# Substitutions in a minibinder against a helix-turn-helix protein

Target, a helix-turn-helix type 11 domain-containing protein from Methylophilaceae: MVTKHDLMAVMVFHCGNRYGISAKQIAKQLDIPERRVRHLVTKCREDGIAICGHPSTGYFVAQTAAEMQETLDFLKDRALHSLKLASTLSKLPMADLIGQLHLRT

Starting minibinder, 77 residues: QYEDALEMIEEYEKIAEKFKSKKLRRKAKRILKAGRRWIEEAEDPFVEENAKRMIKMMLEDLIERAKREEEEEEESQ

This is the structural model for those sequences.
């Protein structure tokens, strides 16, 4: 069974945004579906491994603080966009929705 | 910090040298070489810590694979 460690073993050779590898290329290399690649990337991120980039343009591991910050900014923007949509649909302020996620300030 | 991560690499290099499997020794050696380069070129403590964590996870997995393969070999004897 292909695991997050197998994904990491691919990623250690793709340091820096110029050396990204697409989800399609990873899937071919590991002989798994692209959906499985995105799942393994998520599992790595949940363990605190900053896999940078996007599935369509290429994943890489950060070489610089700027690359790390770029990936963090992308994830924050996605989270904020999702909260804005939830706020609009629910008629609740974003602060109330953040409280429902049990995030502390 | 930087030296702590390279020290970790050196310790894993010593452990991997003792793998009975030539395949696992080669895989560990390749990963550690790439990891050493990544750590040496890291420009930020958070990047270095991320690299250190990822390398540790990969090597601990290889250690477990090596241990399992050696136990299976002994059981089939």

The site centred on a hydrophobic patch of target Met8, Met11, Val12, Ile49 and Val61, which faced binder helices 2 and 3. All structures were computed, and changes in binding were estimated from each modelled interface rather than measured. Every design was built on and compared with the template, the best binder up to that point.

## 1. Trp38Tyr, Glu41Leu, Met54Asn

Binder Trp38 lay against target Val12, Cys15 and Val61 and hydrogen-bonded to the Ala62 backbone. Binder Glu41 grazed target Gln63, and binder Met54 covered the central patch. Predicted affinity decreased sharply, and no reliable complex emerged. Placing polar asparagine on the patch was a plausible cause, as was losing the tryptophan.

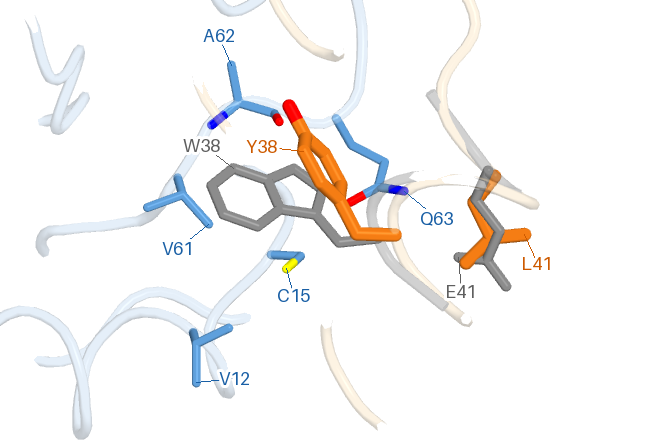
Trp38Tyr and Glu41Leu overlaid on the template's pose, with old side chains gray, new ones orange, and target Val12, Cys15, Val61, Ala62 and Gln63 blue. These views use one predicted model apiece and draw its polar contacts as dashes; the discussion ignores those that don't recur across predictions.

## 2. Gly35Pro, Met57Val, Asp61Glu

In the binder, Gly35 brushed target Val12, Met57 contacted target Met8, Asp47 and Ile49, and Asp61 met target His5. Predicted affinity was far lower, with the binding mode unresolved. Proline may have disrupted helix 2, and valine lacks methionine's reach.

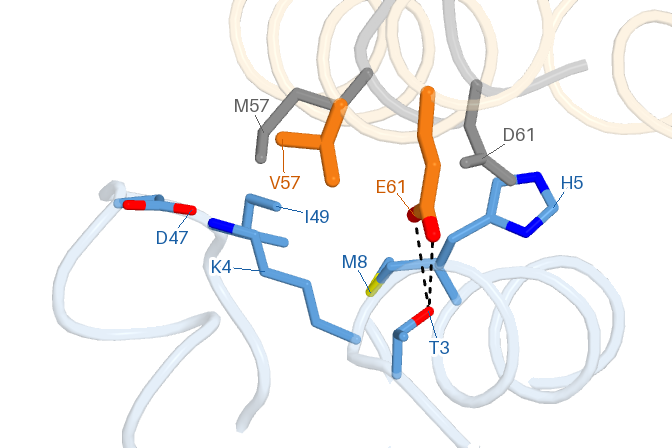
Met57Val and Asp61Glu beside target His5, Met8, Asp47 and Ile49.

## 3. Glu41Arg, Val47Ile, Ser76Ala

Binder Glu41 grazed target Gln63, and binder Val47, in helix 3, rested on target Ala62, Gln63, Thr64 and Met68. Binder Ser76 had no lasting contact. Predicted affinity increased, and this design became the template.

Arg41 still only grazed target Gln63, Ile47 contacted target Ala62 and Thr64, and Ala76 remained outside the interface. New hydrogen bonds joined the backbones of binder Glu43 and target Gln63, and linked binder Asn50 to the backbone of target Gly48, although Asn50 lost contact with target Met68. The larger isoleucine may have reseated the nearby loop, but no substitution was tested separately.

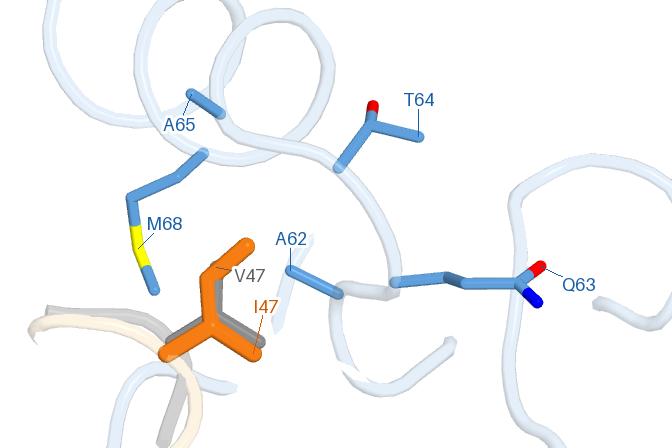
Val47Ile beside target Ala62, Gln63, Thr64 and Met68.

## 4. Lys27Arg, Asp44Tyr, Arg53Trp

In the template, Lys27 formed a salt bridge with target Asp6, and loop residue Asp44 touched target Ala65. Binder Arg53 lay on target Ile49 and hydrogen-bonded to the backbone of target Asp47. The combination was expected to hurt badly, and the binder could not be placed reliably. Rigid tryptophan may have been unable to reproduce arginine's hydrogen bond.

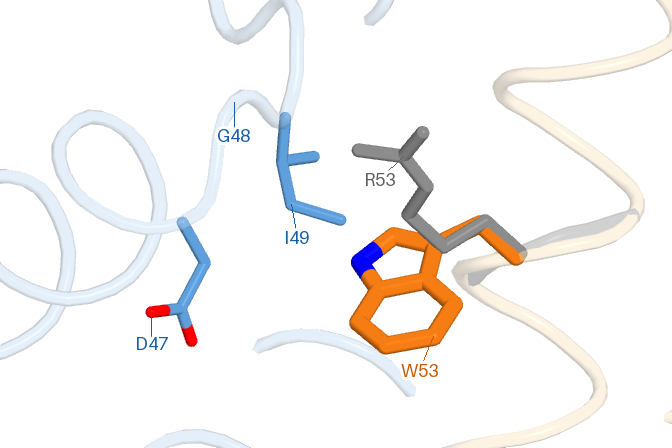
Arg53Trp near target Asp47, Gly48 and Ile49.

## 5. Ala34Phe, Arg53Leu, Met57Tyr

Binder Ala34 sat against target Val12 and Phe13. Binder Arg53 and Met57 both engaged target Asp47 and Ile49, with Met57 also reaching target Met8. Predicted affinity decreased steeply, leaving no credible pose. The aromatic rings may have crowded the interface, and a leucine side chain cannot hydrogen-bond.

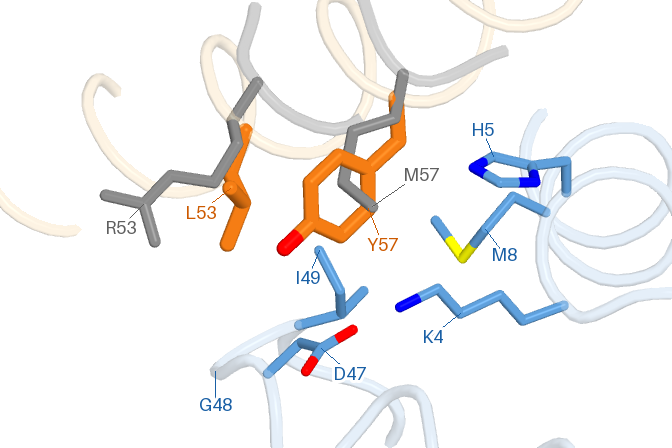
Met57Tyr and Arg53Leu near target Met8, Asp47 and Ile49.

## 6. Glu43Leu, Asn50Trp, Met54Leu

Binder Glu43 and Asn50 hydrogen-bonded to the target backbone, the former at Gln63 and the latter at Gly48 and Ala50. Binder Met54 occupied the central patch. Predicted affinity was much lower and the arrangement uncertain. Replacing a compact hydrogen-bonding amide with tryptophan probably contributed, though branched leucine might also have fitted the patch poorly.

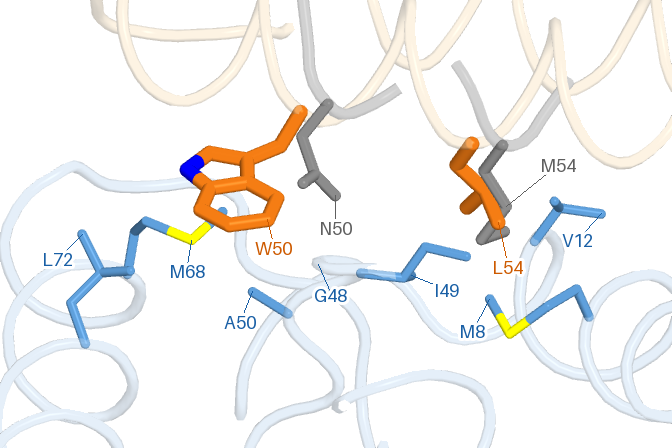
Met54Leu and Asn50Trp with target Met8, Val12, Gly48, Ile49 and Ala50.

## 7. Trp38Met

Binder Trp38 spanned target Val12, Cys15 and Val61 while bonding to the Ala62 backbone. With methionine there, predicted affinity decreased.

Met38 retained target Val12 and Cys15 but lost Val61 and the hydrogen bond. Both hydrogen bonds gained in design 3 also disappeared. Tryptophan's indole ring offers a broad nonpolar face and an NH donor, a pairing that methionine apparently could not replace.

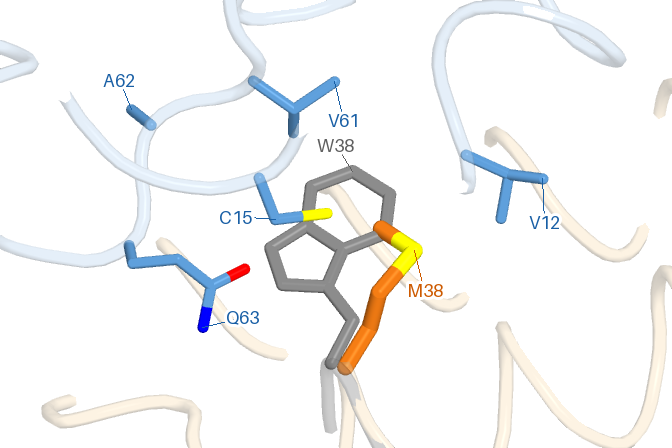
Trp38Met with target Val12, Cys15, Val61, Ala62 and Gln63.

## 8. Arg65Lys

Binder Arg65, in helix 3, formed a salt bridge with target Asp6. Predicted affinity was essentially unchanged, and the template kept arginine. Lys65 made only marginal contact with Asp6, suggesting that this peripheral bridge contributed little, perhaps because binder Lys27 also paired with that aspartate.

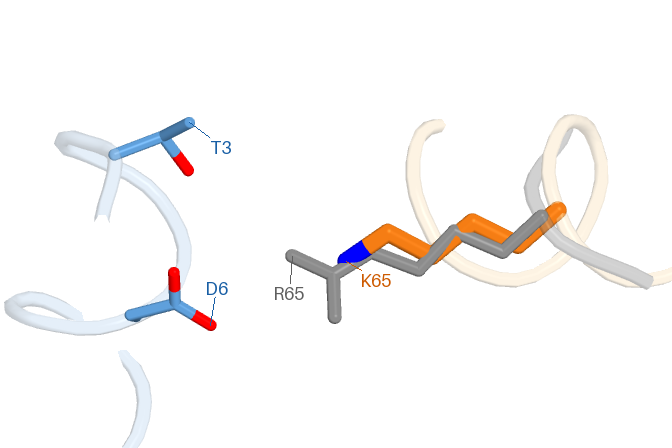
Arg65Lys near target Thr3 and Asp6.

## 9. Ile31Val

Binder Ile31, in helix 2, lightly touched target Ala9, Val12 and Phe13. Predicted affinity was higher with valine, which was carried into the template. Val31 still brushed target Ala9 and Val12, but no longer Phe13. Trimming the side chain may have eased the helix's fit, although the contacts did not explain the gain.

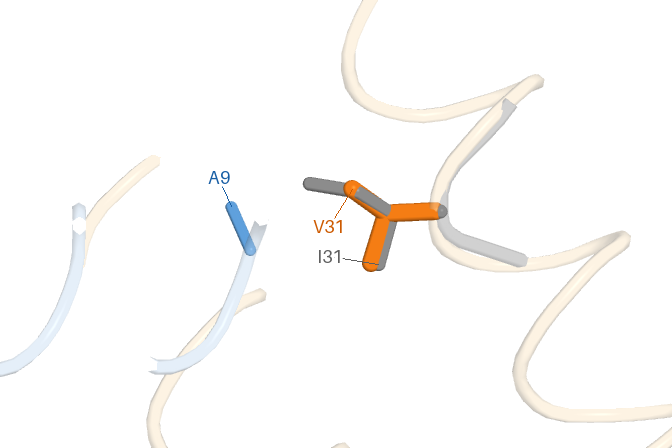
Ile31Val beside target Ala9.

## 10. Ile47Val, Met54Trp, Arg65Tyr

In the new template, Ile47 contacted target Ala62, Thr64 and Met68, Met54 filled the central patch, and Arg65 paired with target Asp6. Predicted affinity decreased greatly, with no dependable model of the complex. Valine at position 47 and a weakened salt bridge had each been tolerated before, making tryptophan's bulk the likeliest cause.

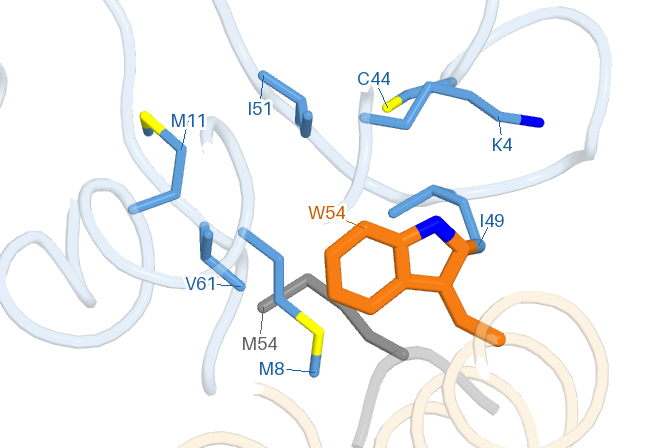
Met54Trp among target Met8, Met11, Ile49 and Val61.

## 11. Trp38Met

With Val31 present, binder Trp38 still contacted target Val12, Cys15 and Val61 and bonded to the Ala62 backbone. This time, predicted affinity was far lower.

Met38 again kept only target Val12 and Cys15. Binder Arg53 replaced Asn50 in bonding to the backbone of target Gly48, and binder Glu43 gained contact with target Thr64. These shifts apparently could not compensate for the indole, but the contacts left unclear why the penalty exceeded that in design 7.

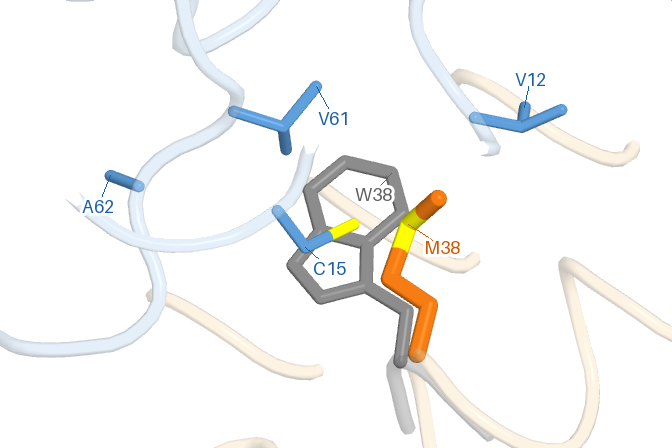
Trp38Met with target Val12, Cys15, Val61 and Ala62.

## 12. Ala34Leu, Ala42Leu, Glu43Gly

Binder Ala34 faced target Val12 and Phe13. In the binder's loop, Ala42 skimmed target Gln63 and Glu43 bonded to its backbone. Together, the substitutions were expected to hurt severely, and they yielded no convincing pose. Leucine may have been too large at position 34, while glycine may have loosened the loop.

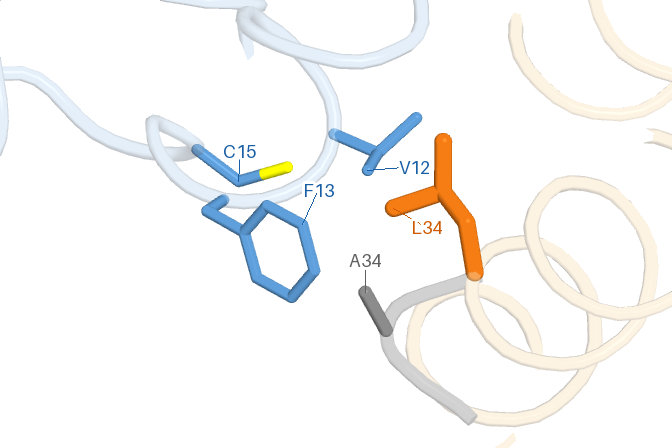
Ala34Leu beside target Val12, Phe13 and Cys15.

## 13. Trp38Phe, Arg41Glu, Glu43Ala

Binder Trp38 linked the hydrophobic patch to the backbone of target Ala62, while binder Arg41 grazed target Gln63 and binder Glu43 bonded to it. A large decrease in predicted affinity followed, with no trustworthy placement. Phenylalanine lacks the indole NH, which may have mattered, although the charge reversal and loop change could also have contributed.

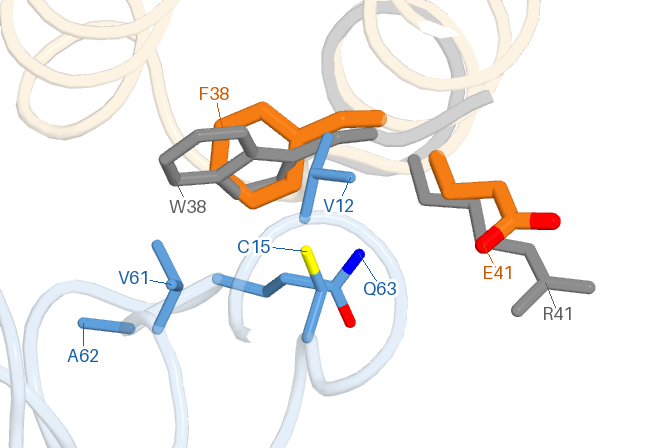
Trp38Phe and Arg41Glu near target Val12, Val61, Ala62 and Gln63.

## 14. Ala34Leu

The methyl group of binder Ala34 nestled against target Val12 and Phe13. Predicted affinity was far lower with leucine, and the complex was no longer well defined. This substitution alone could therefore account for design 12. Along with design 5, it suggested that helix 2 approached too closely here to admit a large side chain.

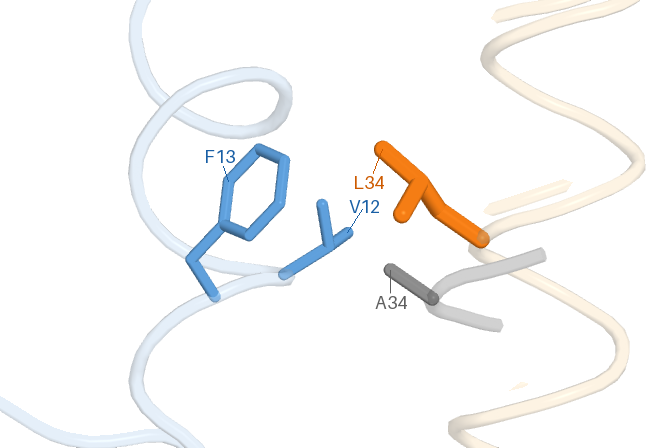
Ala34Leu against target Val12 and Phe13.

## 15. Arg37Trp, Trp38Val, Phe46Ile

In the binder, Arg37 had no persistent contact, Trp38 engaged target Val12, Cys15, Val61 and Ala62, and Phe46 leaned on target Met68. Predicted affinity decreased sharply, and new contacts could not be assigned. Valine probably lacked the reach and hydrogen bonding favored at position 38, though its effect was not isolated.

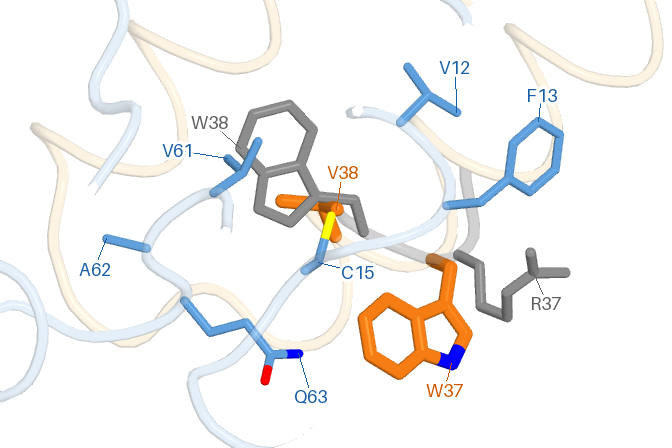
Trp38Val and Arg37Trp near target Val12, Phe13, Cys15 and Val61.

## 16. Arg37Val, Ala42Thr, Met54Asp

Binder Arg37 lacked a regular target partner, binder Ala42 skimmed target Gln63, and binder Met54 covered the central patch. Predicted affinity was much lower, with no clear binding mode. Burying a charged aspartate among nonpolar residues was the most plausible of the three causes.

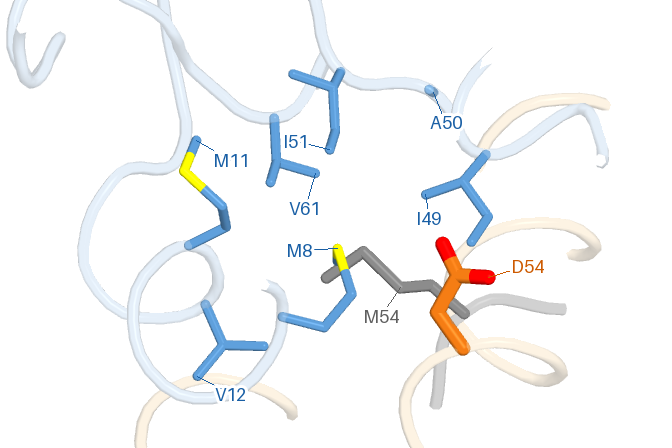
Met54Asp among target Met8, Met11, Val12, Ile49 and Val61.

## The resulting binder and the target's preferences

Design 9 was the best overall. It carried Ile31Val, Glu41Arg, Val47Ile and Ser76Ala, with a confidently modelled interface and higher predicted affinity than the starting binder.

Final sequence: QYEDALEMIEEYEKIAEKFKSKKLRRKAKRVLKAGRRWIERAEDPFIEENAKRMIKMMLEDLIERAKREEEEEEEAQ

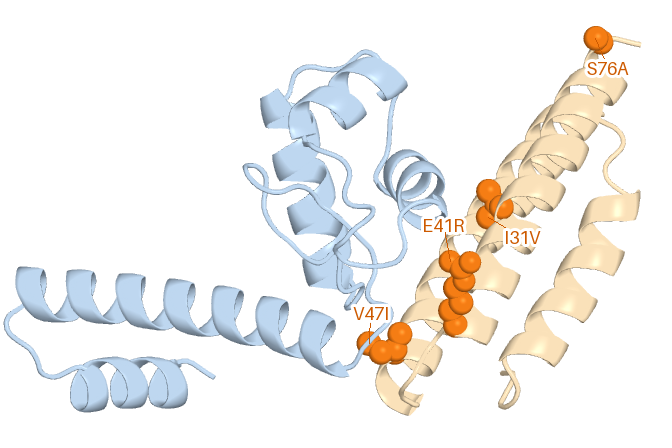
The final complex, with the target pale blue, the binder pale orange, and side chains differing from the start as orange spheres.

The predictions favored a flexible, nonpolar core of binder Met54, Met57 and Met58 over target Met8, Val12 and Ile49, although Met58 was never varied and the others changed only in combinations. The clearest preferences lay in binder helix 2: a small alanine at 34, valine over isoleucine at 31, and tryptophan at 38 to combine packing with a hydrogen bond.

Around this core, the favored designs held the target backbone through binder Asn50, Arg53 and the main chain of Glu43, and set binder Phe46 and Ile47 near target Met68. Basic residues at binder positions 27 and 65 faced target Asp6, with either arginine or lysine serving at 65. The predictions argued against enlarging position 34 or replacing Trp38 and, less directly, against polar or bulky residues at 54, aromatics at 50, 53 and 57, and proline within helix 2.